# Substitutions in a minibinder designed against a MoxR family ATPase

The target was a MoxR family ATPase from Cyanophyceae, possibly a single domain of it.

Target sequence: MTCKIKPLRSVDEKLLDYLLELVEQTRKHPDVLVGASPRAAVLWLQSSRARAWLKGRDYLIPDDLKSVAPNLLRHRLIIKPEAQLDGVKIDSIIANILKQITVPR

Starting minibinder sequence: HRRLSPAEEREFERLYREHRRLAEELFPGDEAVRRQWRRIRREAYREGSVALLPRLMLRDILRVEDRYYAEYGAAGLARRRQQ

In silico complex, binder last:
């Protein structure tokens, strides 16, 4: 952690609800055996803050969460064995969740 | 009455433990949230609403984490955990 990073404003409640919905959908998705853990969700928020800061903002926007999601989730979700045999790919599941969940605002 | 299947109950218990353990790790001196979760868990089992608890727990974790970040900056959680 560097001393140069300024704290962002508190996360807007609607954006927090958006993150919660995304996490819940990883857990509920029919092809997912193990969805996002609470640690993955905290890391998701933290990584999104870093992205916002690198973009020159002191606040989060939905694109910050969406942009970090593929790399963060790819190694943290577990696909059901039968879905793997059917050729389902983890990146496709992540993309579908990001498309289906209404962006706040 | 809503009854969890055995598979759903195992998944809920796994999620409950994961959320509780993370809160213990991140906020070791903050017992209020964990006490509240224990009360809600008992009530949710009686009323058959246990399935909603993991989302509520995650919301609490993220809100507490965001409060710590806003109050202490990016290094603040590390300092809190050392106490």
């Amino acid at each position: 952690m560097t001393c140069k990073i300024k704290p962002l404003r508190s996360v807007d409640e609607k954006l927090l609800d958006y993150l919660l919905e995304l996490v819940e959908q990883t857990r509920k998705h029919p092809d997912v055996l193990v969805g996002a853990s609470p640690r993955a969700a905290v890391l998701w928020l933290q990584s999104s803050r870093a992205r916002a800061w690198l973009k020159g903002r002191d606040y989060l926007i939905p694109d910050d969460l969406k942009s970090v999601a593929p790399n963060l989730l790819r190694h943290r979700l577990i696909i059901k064995p039968e879905a793997q045999l059917d050729g389902v790919k983890i990146d496709s599941i992540i993309a579908n969740i990001l498309k289906q969940i209404t962006v706040p605002r | 009455h809503r009854r969890l299947s055995p598979a759903e109950e195992r998944e809920f218990e796994r999620l409950y433990r994961e959320h509780r353990r993370l809160a213990e790790e991140l906020f070791p001196g903050d017992e209020a949230v964990r006490r509240q979760w224990r009360r809600i868990r008992r009530e949710a089992y009686r009323e058959g609403s246990v399935a909603l608890l993991p989302r509520l727990m995650l919301r609490d974790i993220l809100r507490v984490e965001d409060r710590y970040y806003a109050e202490y900056g990016a290094a603040g959680l590390a300092r809190r955990r050392q106490q």

No binder described here was made or assayed; all structures and effects on binding are predictions.

## D66L

D66L appeared highly detrimental to predicted binding, and no reliable complex was obtained. In the binder's third helix, D66 had rested against target loop residues S10 and V11, hydrogen-bonded to the V11 backbone and formed a salt bridge with target R49. Leucine can make neither polar interaction, which probably explains the loss. The starting design remained the parent sequence, the best design so far and the basis for the next variant.

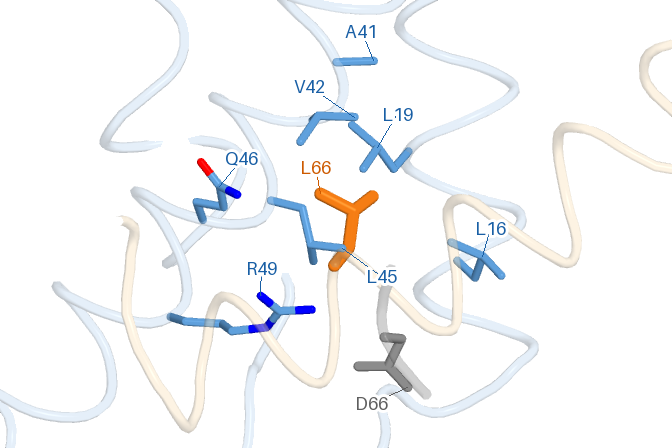
D66L laid onto the earlier pose, with the old side chain in gray, the new one in orange and target residues, including L16, L45 and R49, in blue. Dashes in these pictures mark polar contacts in a single prediction; only those that persist from model to model count as bonds in the text.

## P54E

Versus the parent sequence, the P54E variant was predicted to be the stronger binder. P54, in the third helix, had only grazed target R27, whereas glutamate formed a salt bridge with it. A longer side chain able to engage this arginine plausibly outweighed the loss of the binder R55 bridge to target E21 and of binder L62 packing on target L16. This variant became the parent sequence.

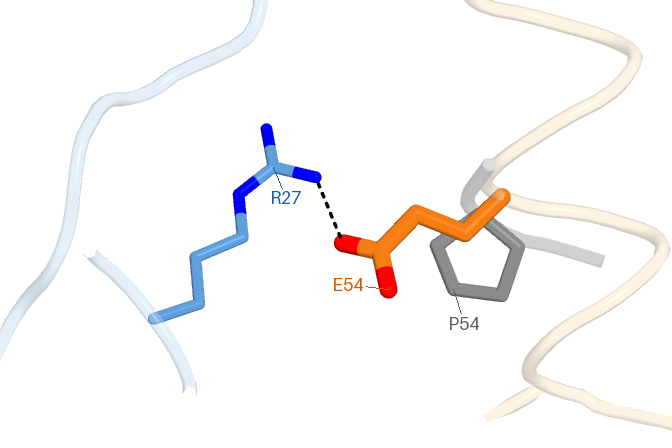
P54E with target R27.

## E18Y, L62F and Y69D

The comparison of E18Y, L62F and Y69D with the parent sequence returned much worse predicted binding, with no dependable pose. Binder E18, in the first helix, had lain against target P38. In the third helix, L62 had occupied a hydrophobic patch formed by target L19, L20, A41, V42 and L45, and Y69 had covered target L8 and R49. Phenylalanine may have been too bulky for the patch, but the effects could not be separated. The substitutions were discarded.

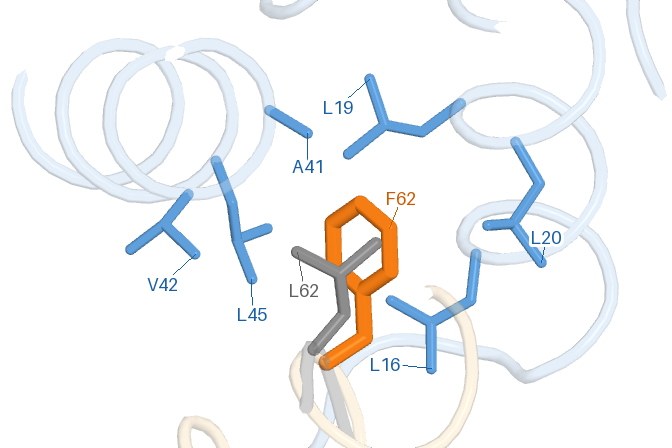
L62F laid onto the earlier pose, with target L16, L19, L20, A41, V42 and L45.

## E47R, E54F and Y69E

Together, E47R, E54F and Y69E appeared inconsequential for predicted binding. Binder position 47, in the second helix, made no persistent target contact with either residue. F54 exchanged the salt bridge to target R27 for packing against V23, E24, R27 and P38. E69 gave up target L8 but kept contact with R49 and added a salt bridge to it, while binder R55 regained its bridge to target E21. Gains and losses may have cancelled, and the parent sequence was retained.

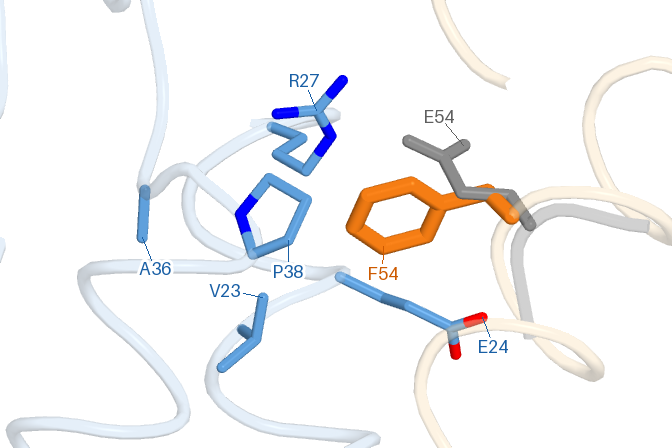
E54F with target V23, E24, R27, A36 and P38.

## H19F, R21E and E54F

Versus the parent sequence, the variant carrying H19F, R21E and E54F was predicted to bind about equally well. In the binder's first helix, F19 touched target P38 as histidine had, and position 21 still had no lasting target contact. F54 again spread over target V23, E24, R27 and P38, while binder L58 lost P38. Nonpolar packing at position 54 may therefore replace the salt bridge, although E54F was not examined alone. The parent sequence was unchanged.

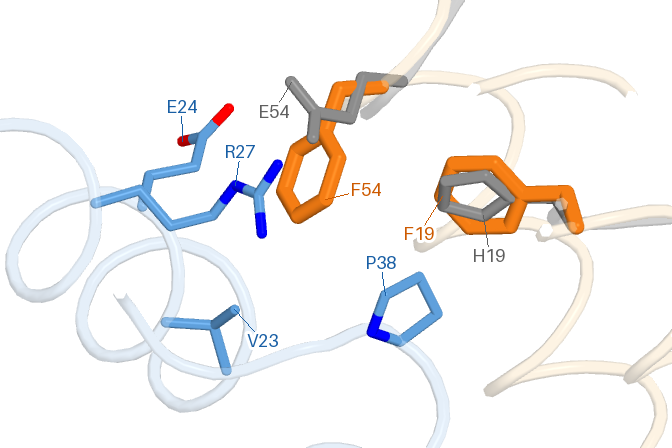
E54F and H19F with target V23, E24, R27 and P38.

## L15A

Set against the parent sequence, L15A gave equivalent predicted binding. Binder L15, in the first helix, had touched target R27 in the starting design but no longer did so consistently, and neither did alanine. The variant also lacked the binder E54 bridge to target R27 and binder R55 packing on target L20, suggesting that neither was essential. L15A was not adopted.

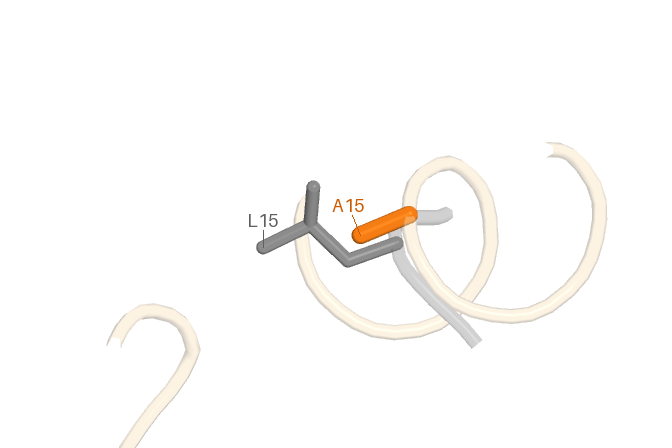
L15A, with no target residue close enough to be drawn.

## R39A

R39A, in the binder's second helix, appeared severely detrimental to predicted binding. Neither the arginine nor the alanine made a stable target contact, so the interface did not explain the result. A role in supporting the binder's own fold was possible but not established. Binder R39 was kept.

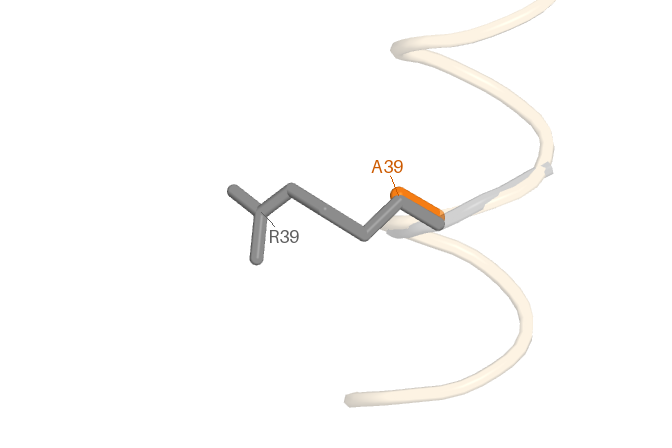
Binder R39A, with the old binder laid onto the new pose and no target residue near enough to show.

## E25W, L58E and R59M

Versus the parent sequence, the E25W, L58E and R59M variant was predicted to be a far weaker binder and could not be placed confidently on the target. Binder E25, in the first helix, had paired with target R39. In the third helix, L58 had packed against target L20, P38 and A41, while R59 had touched L20 and bridged to E13 and D17. Placing a carboxylate on a hydrophobic surface and removing favorable charge pairs could each have contributed. None was carried forward.

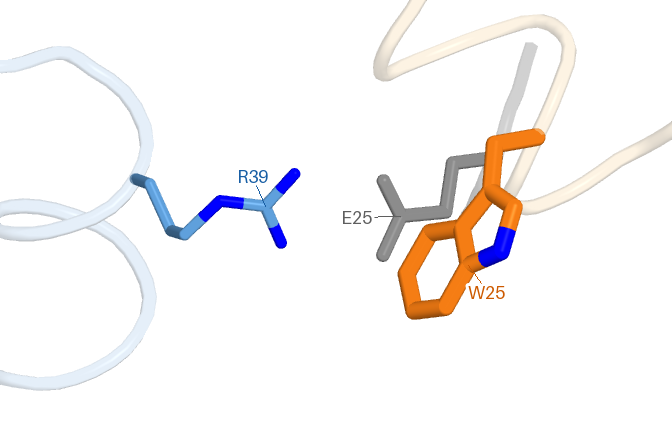
E25W laid onto the earlier pose, with target R39.

## L22D, R59M and Y69K

For L22D, R59M and Y69K, the comparison with the parent sequence gave much poorer predicted binding and no reliable pose. Binder L22, in the first helix, had packed against target P38 and R39, a role poorly suited to a short, charged aspartate. R59M removed the charge that paired with target E13 and D17, and Y69K replaced the ring lying on target L8 and R49. No single cause could be assigned, and the variant was rejected.

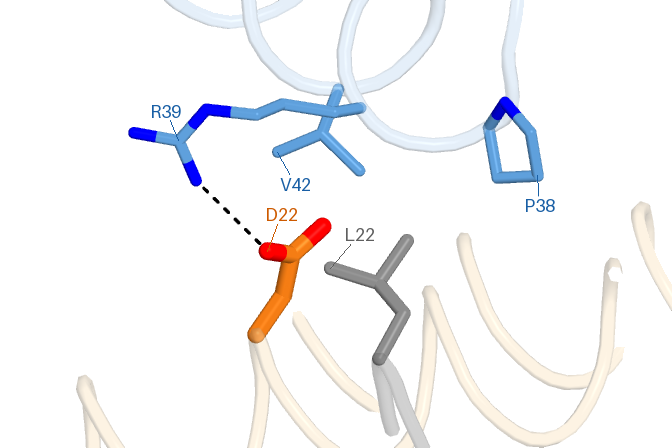
L22D with target P38, R39 and V42.

## Y69K

Y69K alone appeared strongly detrimental to predicted binding. The tyrosine's packing on target L8 and R49 gave way to a positive charge near R49, and binder E65 lost both its bridge to R49 and its contact with target V42. Charge repulsion was a likely cause, consistent with the earlier tolerance of glutamate here in a combined variant. Y69 was retained.

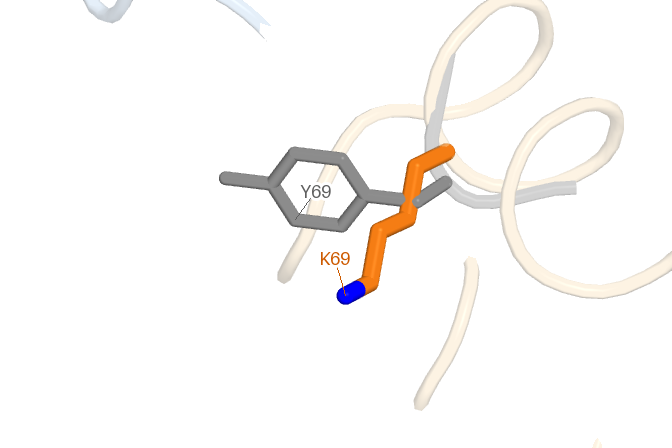
Y69K, with the old binder laid onto the new pose and no target residue within drawing range.

## E25D

Versus the parent sequence, the E25D variant was expected to bind far more weakly. Aspartate preserved the salt bridge with target R39, but binder L58, L62 and E65 lost contact with target P38, L19 and V42, respectively. The shorter side chain may have maintained the bridge at the expense of packing along the third helix. E25 was kept.

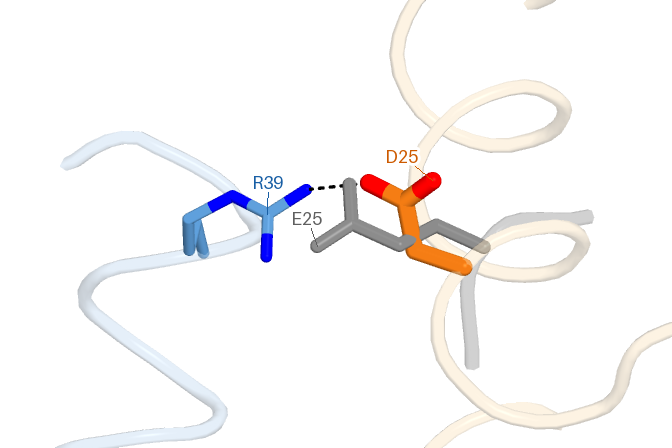
E25D with target R39.

## L22Y

Measured against the parent sequence in the predictions, L22Y was much worse. Leucine had packed on target P38 and R39, whereas tyrosine lay against R39 and V42. Binder Y69 gained contact with target P7, but binder R59 lost its bridge to target D17. The larger ring probably fitted less well beside P38, and the substitution was discarded.

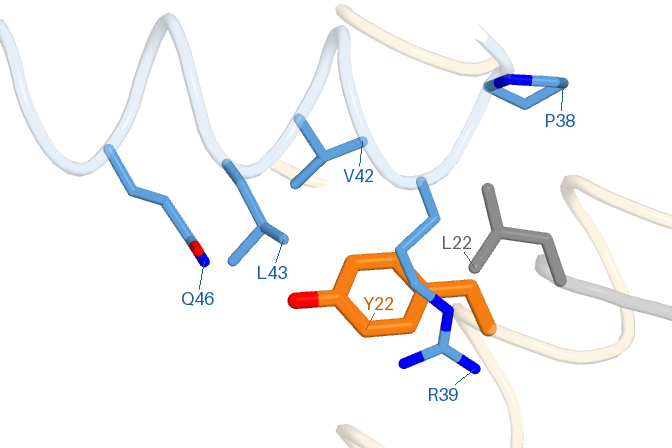
L22Y with target P38, R39, V42, L43 and Q46.

## R55N, D66L and Y69D

The combination of R55N, D66L and Y69D appeared detrimental to predicted binding. In the third helix, N55 lost the arginine's packing on target L20 and its bridge to E24. L66 packed against target V11, L16 and L45 but lacked the aspartate's bonds to the V11 backbone and R49, and D69 scarcely reached R49. Binder E65 moved from target V42 to L45. The new hydrophobic contacts apparently did not offset the losses, and the parent sequence stood.

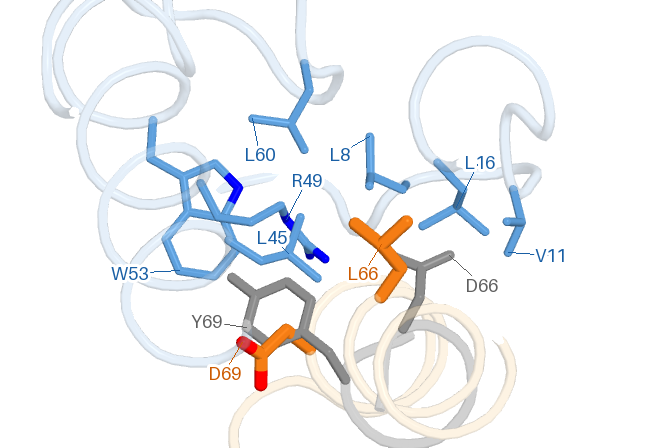
D66L and Y69D with target residues including L8, V11, L16, L45 and R49.

## E18L, R63M and E65Y

Versus the parent sequence, the E18L, R63M and E65Y variant was predicted to be the weaker binder. L18 kept the contact with target P38. In the third helix, M63 traded a salt bridge with target E13 for packing on L16, and Y65 kept the V42 contact and Q46 hydrogen bond but lost the bridge to R49. Binder R59 and L62 gained target L16, while D66 lost target S10. The lost charge pairs may have mattered more than the added packing, although no substitution was isolated. None was adopted.

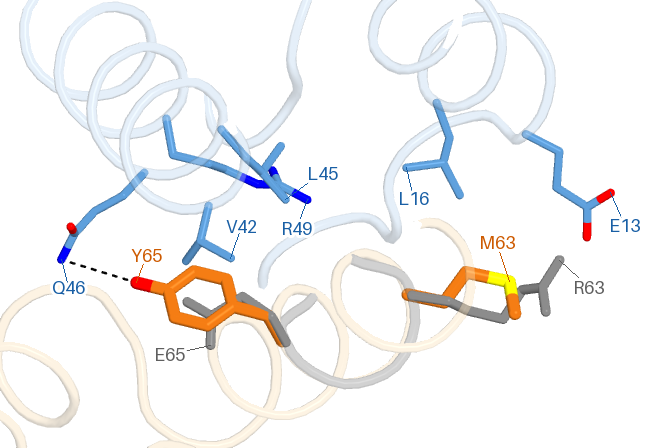
E65Y and R63M with target E13, L16, V42, L45, Q46 and R49.

## H19F

Comparison of H19F alone with the parent sequence returned far worse predicted binding. Phenylalanine still touched target P38, but the binder shifted. Its L15 gained target P38, L22 moved from P38 to V42, L26 lost V42, and R55 lost its bridge to target E24. Because H19F had been tolerated alongside R21E and E54F, its effect probably depended on the surrounding sequence. H19 was retained.

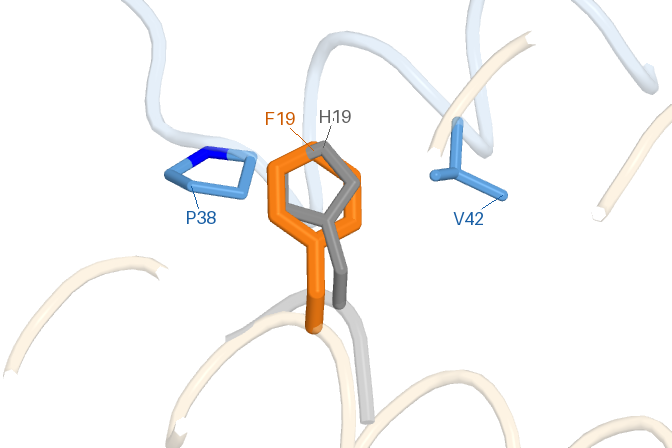
H19F with target P38 and V42, with the old binder laid onto the new pose.

## E25F, L62Y and R63K

E25F, L62Y and R63K together appeared highly detrimental to predicted binding. F25 lost the bridge to target R39 and found no consistent replacement, whereas K63 preserved the bridge to target E13. Y62 stayed in the hydrophobic patch, gaining target L16 and a hydrogen bond to the A41 backbone but losing V42. Binder L58 and E65 also lost target P38 and V42, respectively. Both the missing charge at position 25 and crowding at position 62 were plausible causes, and the variant was dropped.

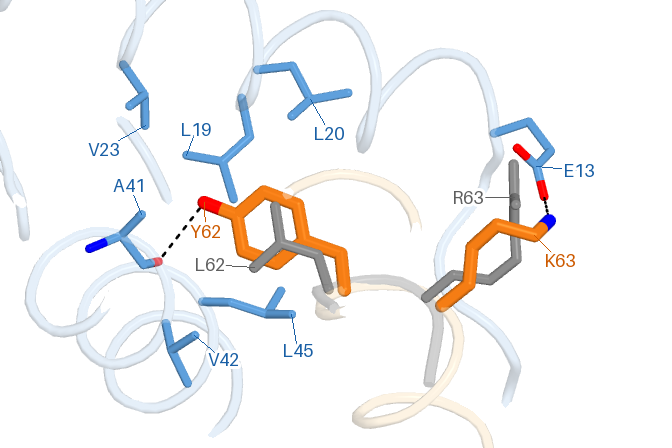
L62Y and R63K with target E13, L19, L20, V23, A41, V42 and L45.

## A70E

Versus the parent sequence, the A70E variant was predicted to be a much weaker binder. Alanine, late in the third helix, had only brushed target L8, and glutamate formed no lasting contact. The pose shifted: binder L22 moved from target P38 to V42, L26 lost V42, and R55 switched from target E24 to E13. A carboxylate may be unfavorable beside this loop, but the local contacts did not explain the shift. A70E was discarded.

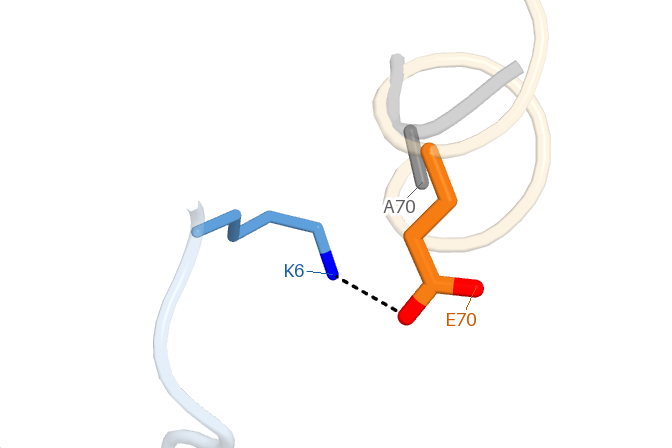
A70E with target K6, with the old binder laid onto the new pose.

## L26M, A70V and Y72G

Relative to the parent sequence, L26M, A70V and Y72G gave better predicted binding. M26, in the first helix, kept leucine's contact with target V42, and V70 packed against target S10. Position 72, in a binder loop, had no regular target contact before or after. Binder Y69 gained target P7, while E65 lost V42. Closer packing against the target loop may have helped, but no substitution could be credited individually. All three were carried forward.

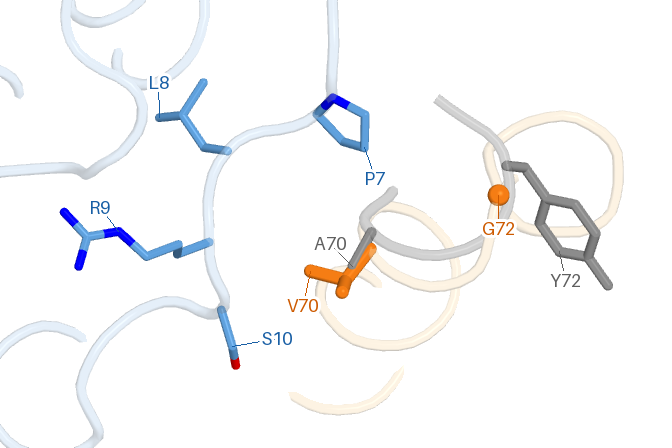
A70V and Y72G with target P7, L8, R9 and S10.

## Final design

The best design overall carried L26M, P54E, A70V and Y72G. It had a confidently modelled interface and was predicted to bind far better than the starting design.

Final sequence: HRRLSPAEEREFERLYREHRRLAEEMFPGDEAVRRQWRRIRREAYREGSVALLERLMLRDILRVEDRYYVEGGAAGLARRRQQ

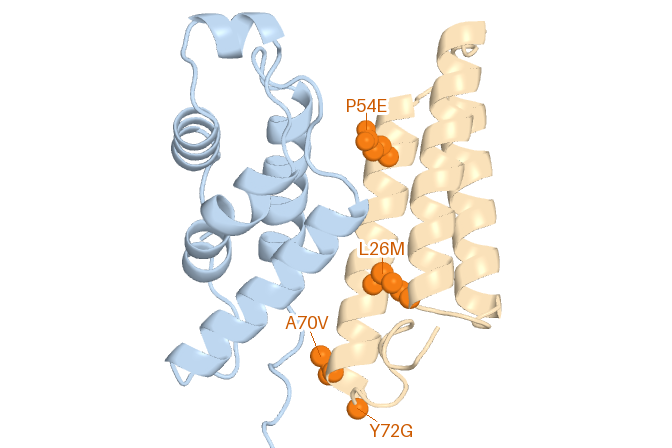
The final complex, with the target in pale blue, the binder in pale orange and side chains that differ from the start as orange spheres.

## What the predictions favored

The predictions favored an aliphatic core. Binder L58 and L62 covered the patch formed by target L16, L19, L20, V23, P38, A41, V42 and L45, while L22 and M26 lay against target P38, R39 and V42. Tyrosine at position 22 was unfavorable alone. Variants with aromatic residues at 62 or acidic residues at 22 or 58 also fared poorly, although these carried other substitutions.

Around the core, complementary charges were preferred. Binder E25 paired with target R39, and even shortening it to aspartate was costly. Binder E65 and D66 paired with target R49, with D66 also bonding to the S10–V11 loop, where leucine was a poor replacement. Binder R55 and R63 met target E24 and E13. Beside target R27, glutamate at position 54 was preferred to proline, and phenylalanine was tolerated in combinations.

Along the target loop from P7 to V11, the best design placed a tyrosine at position 69 and a small nonpolar valine at 70. The predictions argued against lysine at 69, glutamate at 70 and an isolated H19F substitution. They also favored keeping binder R39, despite its lack of a steady target contact.